The binder in this story covers a patch of a bacterial DUF2283 domain-containing protein where several strands lie beside a helical stretch and its loop. The strands offer hydrophobic side chains and exposed backbone, with charged residues scattered around them.

The target's sequence: MKDIYYDAEGDILTVNFPHAKVKKETGLEIADTIVLYFDTVEEKPLQMIFICYNRLVQYSRRKPIVLDKLASYPKRLQRLVLKLIQQAPVSNFLEVKALDKDSRHTVRVKKLVLEPKLLEAA

The starting design, a 90-residue minibinder: SSRKFYILNPVEKDSDDLDYSFERNKDNTATAEIELDGKKYRVELEGNEVRVFDADGNELTIKRDGDRIIVYDADGNPILRFKVRIYVIQ

Predicted complex (target, then binder):
Amino acid sequence: MKDIYYDAEGDILTVNFPHAKVKKETGLEIADTIVLYFDTVEEKPLQMIFICYNRLVQYSRRKPIVLDKLASYPKRLQRLVLKLIQQAPVSNFLEVKALDKDSRHTVRVKKLVLEPKLLEAA
Amino acid sequence: SSRKFYILNPVEKDSDDLDYSFERNKDNTATAEIELDGKKYRVELEGNEVRVFDADGNELTIKRDGDRIIVYDADGNPILRFKVRIYVIQ
């Protein structure tokens, strides 16, 4: 029941993704104040946290957020993060687009609408 | 009352050997595990304090440089770098 949790005092949205037993958990700030935790062995998302969630939704609607922080991480983790955020269930919370000439990616943070299948894998 | 949310990020983009896991934030504290070159380090975050321990439980010397933490071995050589961002919830 608490798979998606919103802390109104902090404007923090926490999304807990269904998963099997965790083998190796890693967490990365994939964009300013967006943190993704994932299993690097099973290659599955575990948790995503949006700090200042409503501001992220409003801002990214007008100006998609460039994922500049990813280039600072090990290449293996960059590739895995890009894979995970473009698949359900993570993609239910982020609209991801590749920028043509720079091979960079942008995201828009989706406004949460509670639906029965929000956490299902594709 | 204020709460702290800790975000820990690697700073070495060219190191393919750096892995870490980050424990959940609870009660204004956080813990994480960092693995570099097959060696594990434990990070404890409380208030504005950062403490780093090797696999044997020995506390390592650190130096803060803004949001960066530089960890040193017993000989004074830097062996690990990472960023800590503290988000204060009002």

Every structure and outcome here is computed, and none has experimental support.

At the start, the binder's first strand lays F5 and I7 on the target's strands, while its N9 and P10 reach the target's Y73. The second strand runs past the target's K24 to L28, and the eighth contributes R85, Y87 and I89. Each variant makes a few changes to the working design, the best one so far, and is compared with it.

After V11I, S15G and Y20K, the binder is predicted to bind about as well as the working design. Position 11 has no lasting contact before or after, and G15 gives up only a graze of the target's P74. Y20 had a backbone hydrogen bond to the target's T26 and lay against G27 and L28, whereas lysine just brushes E25 and T26. The contacts don't explain why that loss costs so little. The starting design stays.

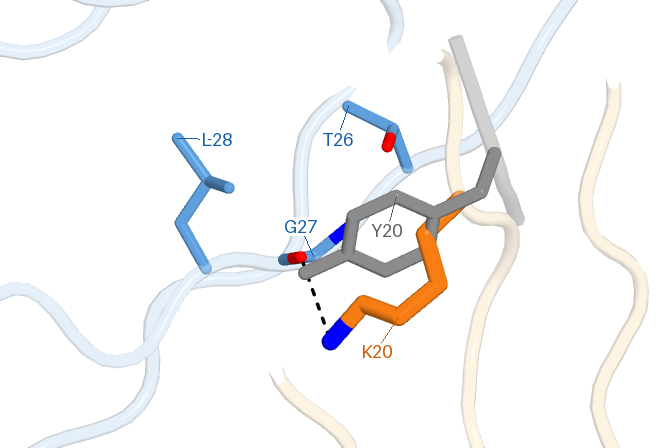
Y20K beside the target's T26, G27 and L28, with the old side chain in gray, the new one in orange and target residues in blue. Dashes in these pictures mark polar contacts in a single prediction; some don't hold up in repeat predictions, and the text doesn't count them.

The F5D, E12I and R24W variant loses a great deal of predicted affinity, and it has no reliable placement on the target. Binder residues E12 and R24 had little or no contact, but F5 rested on the target's I49 and I51. A charged aspartate is a poor partner for those isoleucines, which makes F5D the likeliest culprit.

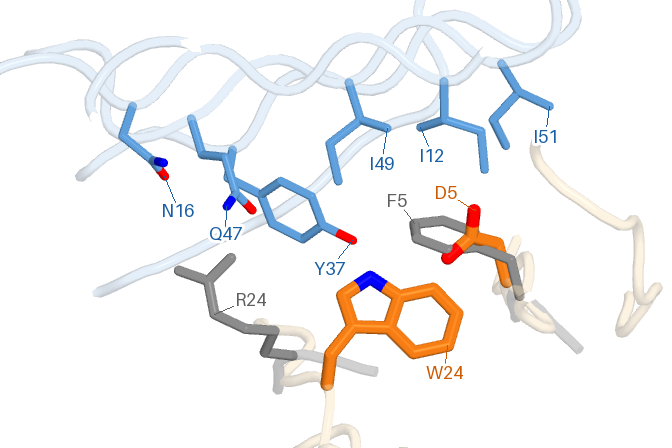
R24W and F5D laid onto the earlier pose, near the target's I12, Y37, Q47, I49 and I51.

Computed for I7V with P10M: weaker binding, with the binder's position uncertain. I7 had touched the target's E29 and V35, and P10 its L28 and Y73. Valine trims a methyl group, while methionine swaps a rigid ring for a flexible chain that may hold the strand's end less firmly. Their effects can't be separated here.

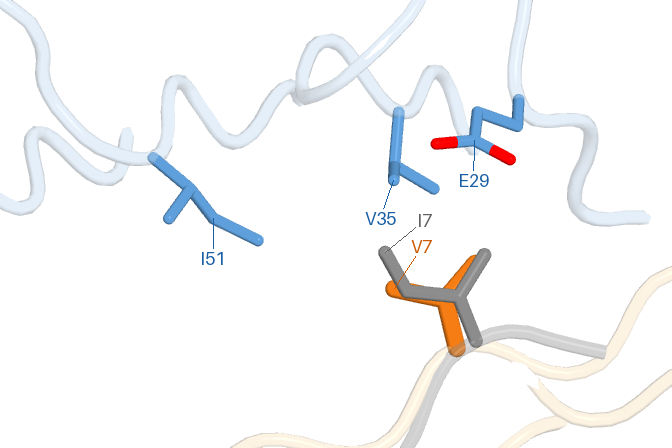
I7V among the target's E29, V35 and I51.

For the R3T, N9V and Y87M variant, we'd expect binding to be much weaker than the working design's, and no convincing complex emerges. Threonine cannot keep R3's salt bridge to the target's D7. Valine's side chain cannot make N9's hydrogen bonds to the target's E29 and Y73, and methionine removes the ring that lay on its I51 and C52. Any of these could contribute.

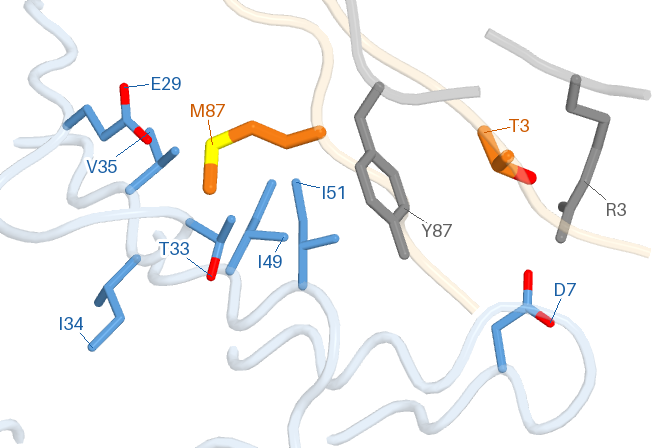
Y87M and R3T laid onto the earlier pose, near the target's D7, E29, V35, I49 and I51.

The R24E and Y87L variant is predicted to leave the binder less able to bind, with its placement in doubt. R24 has no stable partner in the working design, though reversing its charge could still matter. Leucine at 87 is hydrophobic, but may cover the target's I51 less well than a flat ring does.

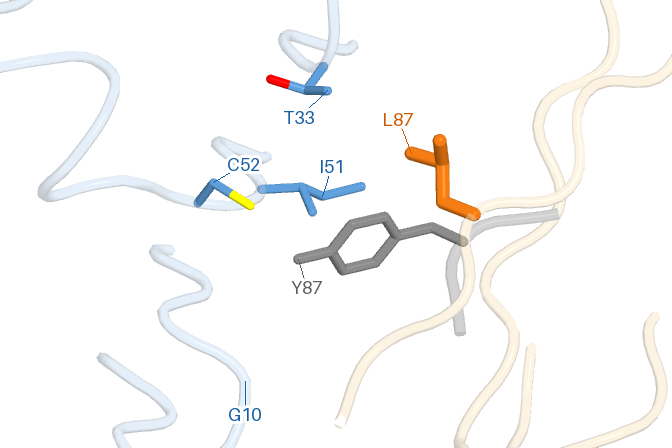
Y87L near the target's G10, T33, I51 and C52.

After I7V, V11Q and Y87F, the binder shows a large gain in predicted affinity. V7 keeps contact with the target's V35 and trades E29 for L28. Q11 hydrogen-bonds to the target's S72, where valine had no partner. F87, a ring without the polar hydroxyl, settles against the target's V35 and I51.

The rest of the interface adjusts too. The binder's Y6 gains a backbone hydrogen bond to the target's Y37, its E12 pairs backbone to backbone with S72, and its P10 moves from Y73 to P74. R3's salt bridge and one of N9's bonds to the target's E29 disappear. No single change can take the credit, but I7V is evidently tolerable, which points toward P10M in the earlier loss. This becomes the working design.

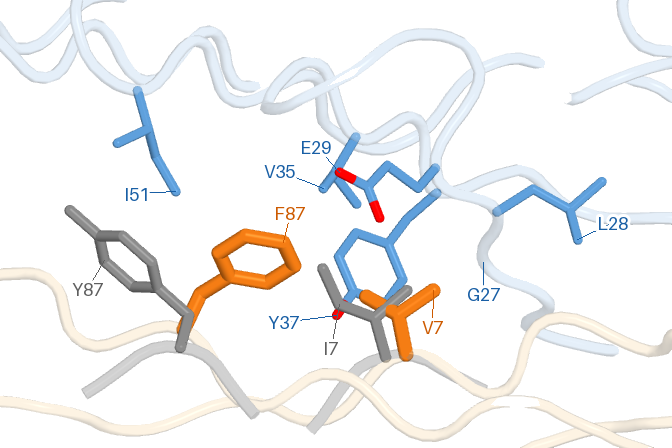
I7V and Y87F, with the old binder laid onto the new pose, near the target's L28, E29, V35 and I51.

The F22S and I79V variant loses affinity in the model. Position 79 stays out of the interface. S22 keeps the backbone pairing with the target's E25 and even adds a hydrogen bond to the backbone of G27. However, the binder's Y6 loses its bond to the target's Y37, and its E12 and K13 lose theirs to S72. The ring at 22 may help seat the binder as a whole.

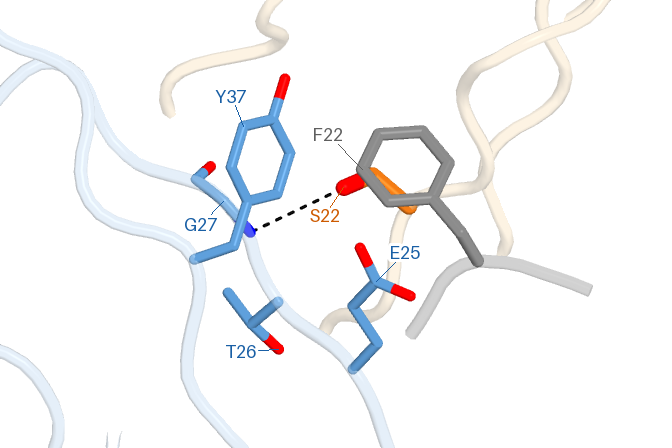
F22S beside the target's E25, T26, G27 and Y37.

Computed for N9E, L18V and I89V: far weaker binding, and no trustworthy arrangement of the two chains. N9 hydrogen-bonded to the target's Y73 and the backbone of E29. Glutamate is longer, lacks the amide's donor group and would bring negative charge close to that E29. The valines also shorten side chains that touched the target, L18 at P74 and I89 at I12 and I49.

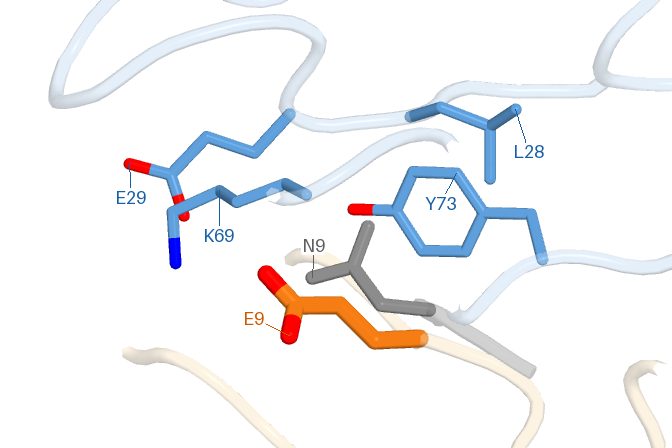
N9E near the target's L28, E29, K69 and Y73.

For the S21A and F22S variant, we'd expect weaker binding than the working design's. Position 21 exchanges contact with the target's K24 for a backbone hydrogen bond to T26, while S22 only skims E25 and T26. The bonds to the target's Y37 and S72 vanish just as they did with the previous F22S, strengthening the case for phenylalanine here.

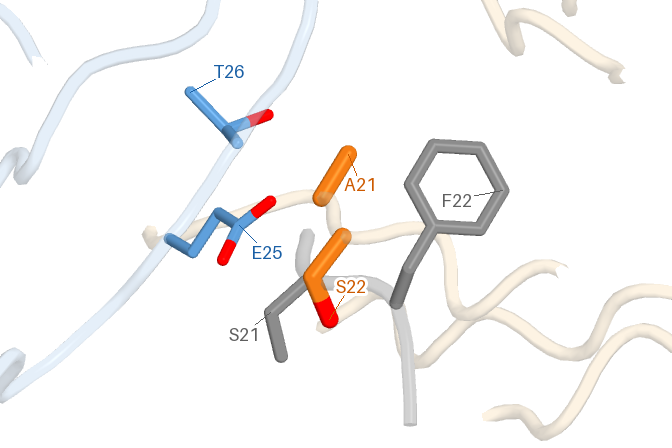
S21A and F22S, with the old binder laid onto the new pose, beside the target's E25 and T26.

The D19E and I89F variant is predicted to leave the binder far less able to bind. D19 formed salt bridges with the target's K24 and R76, but the longer glutamate keeps only K24. F89 still touches the target's I12 and trades I49 for I51. The binder's F22 gains contact with the target's Y37, yet the loop's backbone bonds to S72 break. Both changes add length, perhaps nudging the binder out of register.

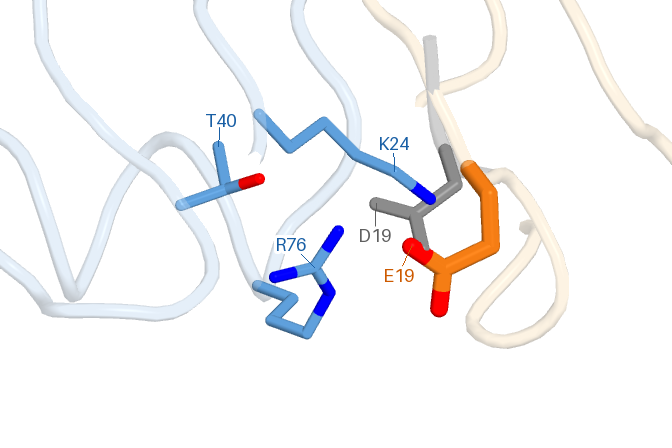
D19E near the target's K24, T40 and R76.

After F5Y, F87Y and I89Q, the binder shows a steep drop in computed affinity. Y5 still lies on the target's I49, and Y87 keeps V35 and I51 while adding a hydrogen bond to E29. Q89 keeps the target's I12 but trades I49 for D7, and the binder's K13 loses its backbone bond to S72. Each change brings a polar group to a largely hydrophobic patch, and the cost of stripping away its water may outweigh the new bond.

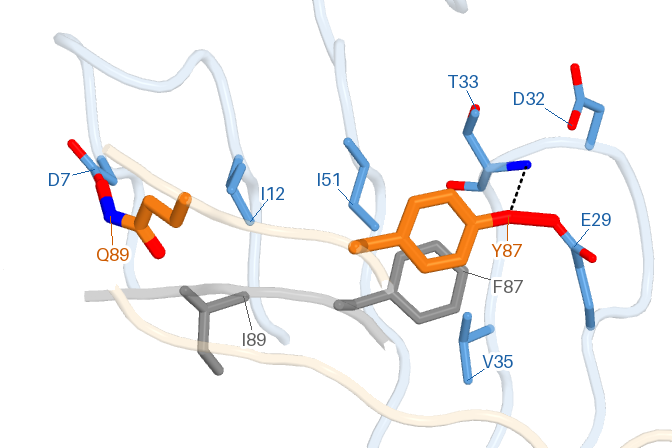
F87Y and I89Q near the target's D7, I12, E29, V35 and I51.

The F5L and E12M variant gains predicted affinity. L5 touches the target's Y37 as well as I49, so an aromatic ring seems unnecessary here. M12 keeps the backbone pairing with the target's S72, which doesn't call on its side chain. Elsewhere, the binder's D16 gains a hydrogen bond to the backbone of the target's K75, and its F22 meets Y37. Leucine's fit is a plausible reason, though it wasn't tested alone. Both changes join the working design.

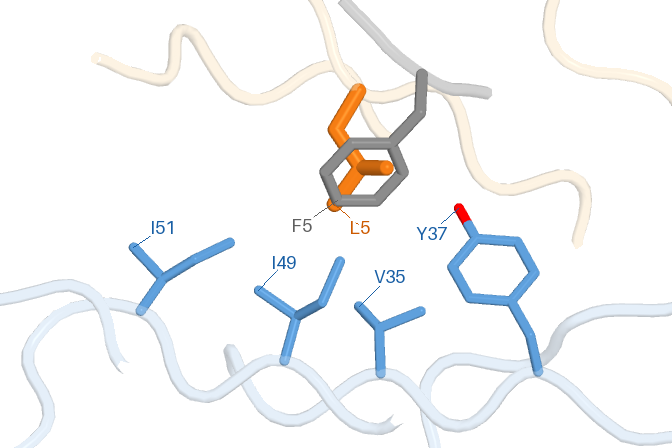
F5L among the target's V35, Y37, I49 and I51.

Computed for R24P with F87K: much weaker binding, without a dependable docked structure. In the current working design, R24 forms a salt bridge with the target's E25, leans on Y37 and hydrogen-bonds to Q47. Proline can't reproduce that reach and tends to disrupt strands. Lysine at 87 would put a charge where the ring covered the target's T33 and I51.

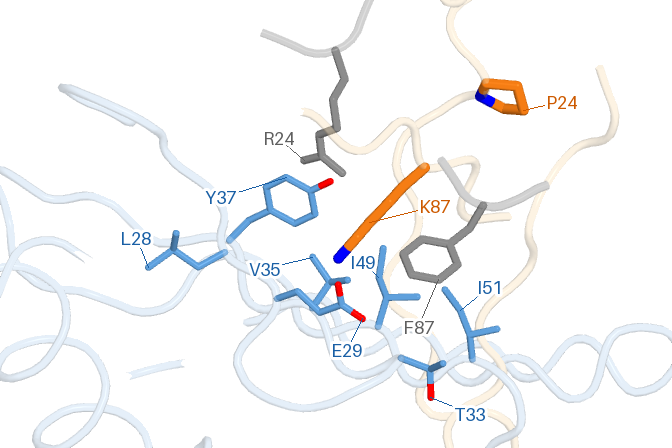
F87K and R24P laid onto the earlier pose, near the target's T33, V35, Y37 and I51.

For the L8D, D19L and F22H variant, we'd expect far weaker binding, and its position on the target is unresolved. L8 only grazed the target's G27 and L28, although aspartate generally suits a strand poorly. Leucine at 19 cannot form the salt bridge to the target's K24, and histidine offers its Y37 a smaller, more polar ring.

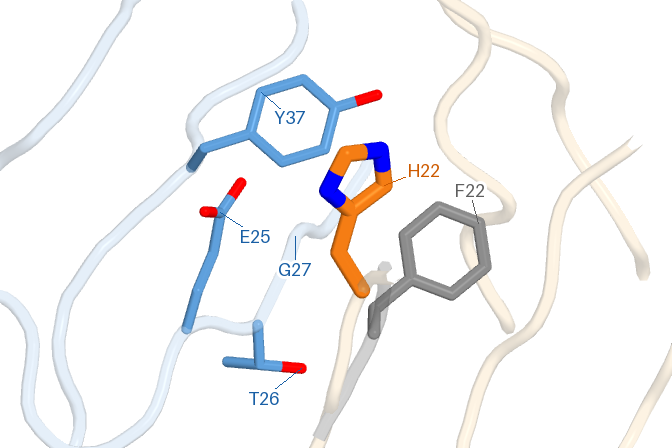
F22H laid onto the earlier pose, beside the target's E25, T26, G27 and Y37.

The Y6R and F22Y variant is predicted to leave the binder much less able to bind, again with no clear placement. Y6 bonded to the target's Y37 through its backbone, which arginine could also do, and tyrosine adds only a hydroxyl to the ring at 22. The old contacts don't account for so large a loss.

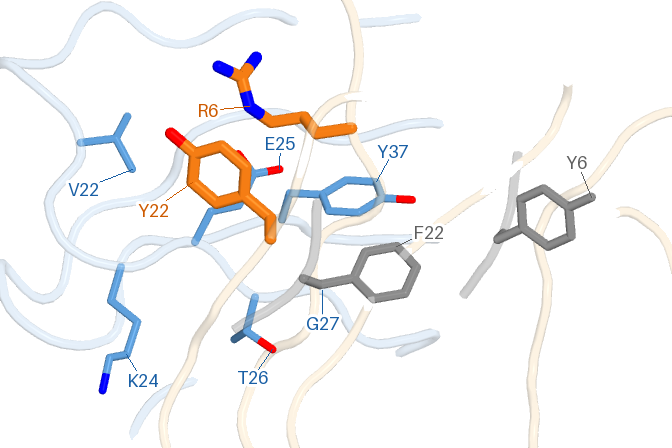
F22Y and Y6R laid onto the earlier pose, near the target's K24, E25, T26, G27 and Y37.

After N9I and R24E, the binder shows a large predicted loss in affinity and finds no credible fit. Isoleucine's side chain cannot replace N9's hydrogen bonds to the target's Y73 and the backbone of E29. Glutamate at 24 would face the target's E25 with a like charge, turning an attraction into a probable repulsion.

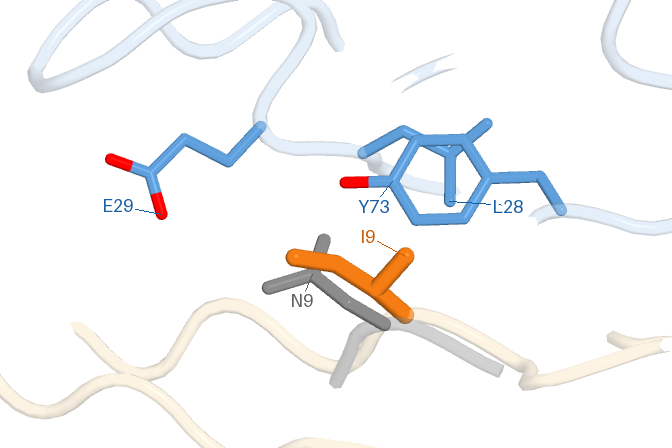
N9I laid onto the earlier pose, near the target's L28, E29 and Y73.

The N9L, M12D and I89V variant loses much of its modelled affinity, and its binding geometry is uncertain. Leucine resembles asparagine in shape but lacks the hydrogen-bonding amide. D12 alters the loop that pairs with the target's S72, and V89 offers less surface to the target's I12. Every replacement of N9 has come with a large predicted loss, though always alongside other changes.

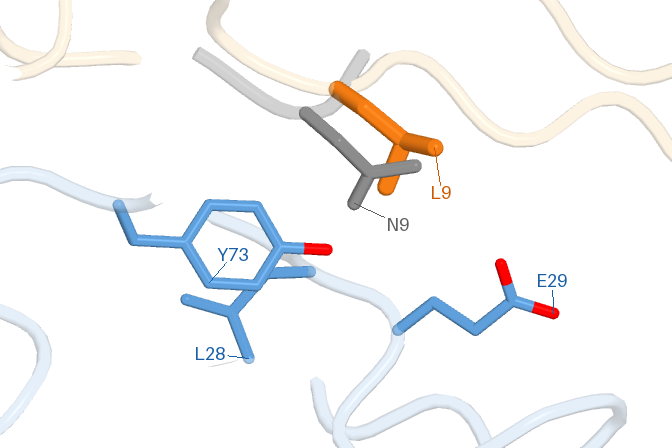
N9L near the target's L28, E29 and Y73.

Computed for L5W, D14Y and S15M: far weaker binding, with no settled position for the binder. D14 and S15 only skimmed the target's K75 and P74, whereas L5 sat against its Y37 and I49. Tryptophan may be too bulky for that spot, although larger loop residues could also interfere.

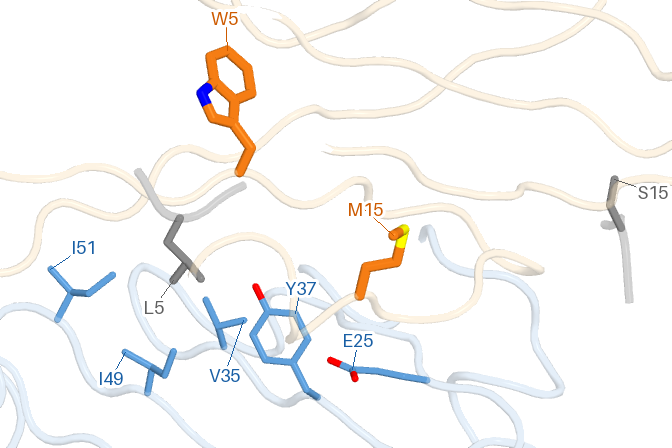
L5W and S15M laid onto the earlier pose, near the target's E25, V35, Y37, I49 and I51.

The best design overall is therefore the one carrying F5L, I7V, V11Q, E12M and Y87F. It has a confidently modelled interface and is predicted to bind far better than the start.

Its sequence: SSRKLYVLNPQMKDSDDLDYSFERNKDNTATAEIELDGKKYRVELEGNEVRVFDADGNELTIKRDGDRIIVYDADGNPILRFKVRIFVIQ

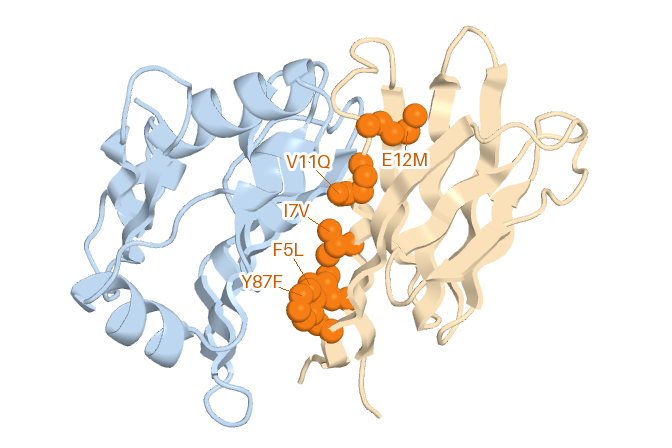
The final complex, with the target in pale blue, the binder in pale orange and side chains that differ from the start as orange spheres.

The predictions favor a binder that covers the target's L28, V35, Y37, I49, I51 and I12 with nonpolar side chains of the right size. That means leucine at 5, valine at 7, phenylalanine at 22 and 87, and isoleucine at 89. Variants with polar or charged groups at 5, 22, 87 or 89 fared poorly, as did those with tryptophan at 5 or a larger or smaller residue at 89.

Around that core, the predictions favor well-placed polar partners. Asparagine at 9 bonds to the target's Y73 and the backbone of E29, and glutamine at 11 joins the backbone of binder residues 12 and 13 in holding the target's S72. Charges pair with their opposites: the binder's D19 with the target's K24, its R24 with E25, and its R85 with E29 and D32. Since changes always came in groups, these preferences are inferences. They suggest keeping N9 and P10, avoiding acids beside the target's E25 and E29, and being wary of any new contact that comes at the expense of the backbone bonds to its S72 and Y37.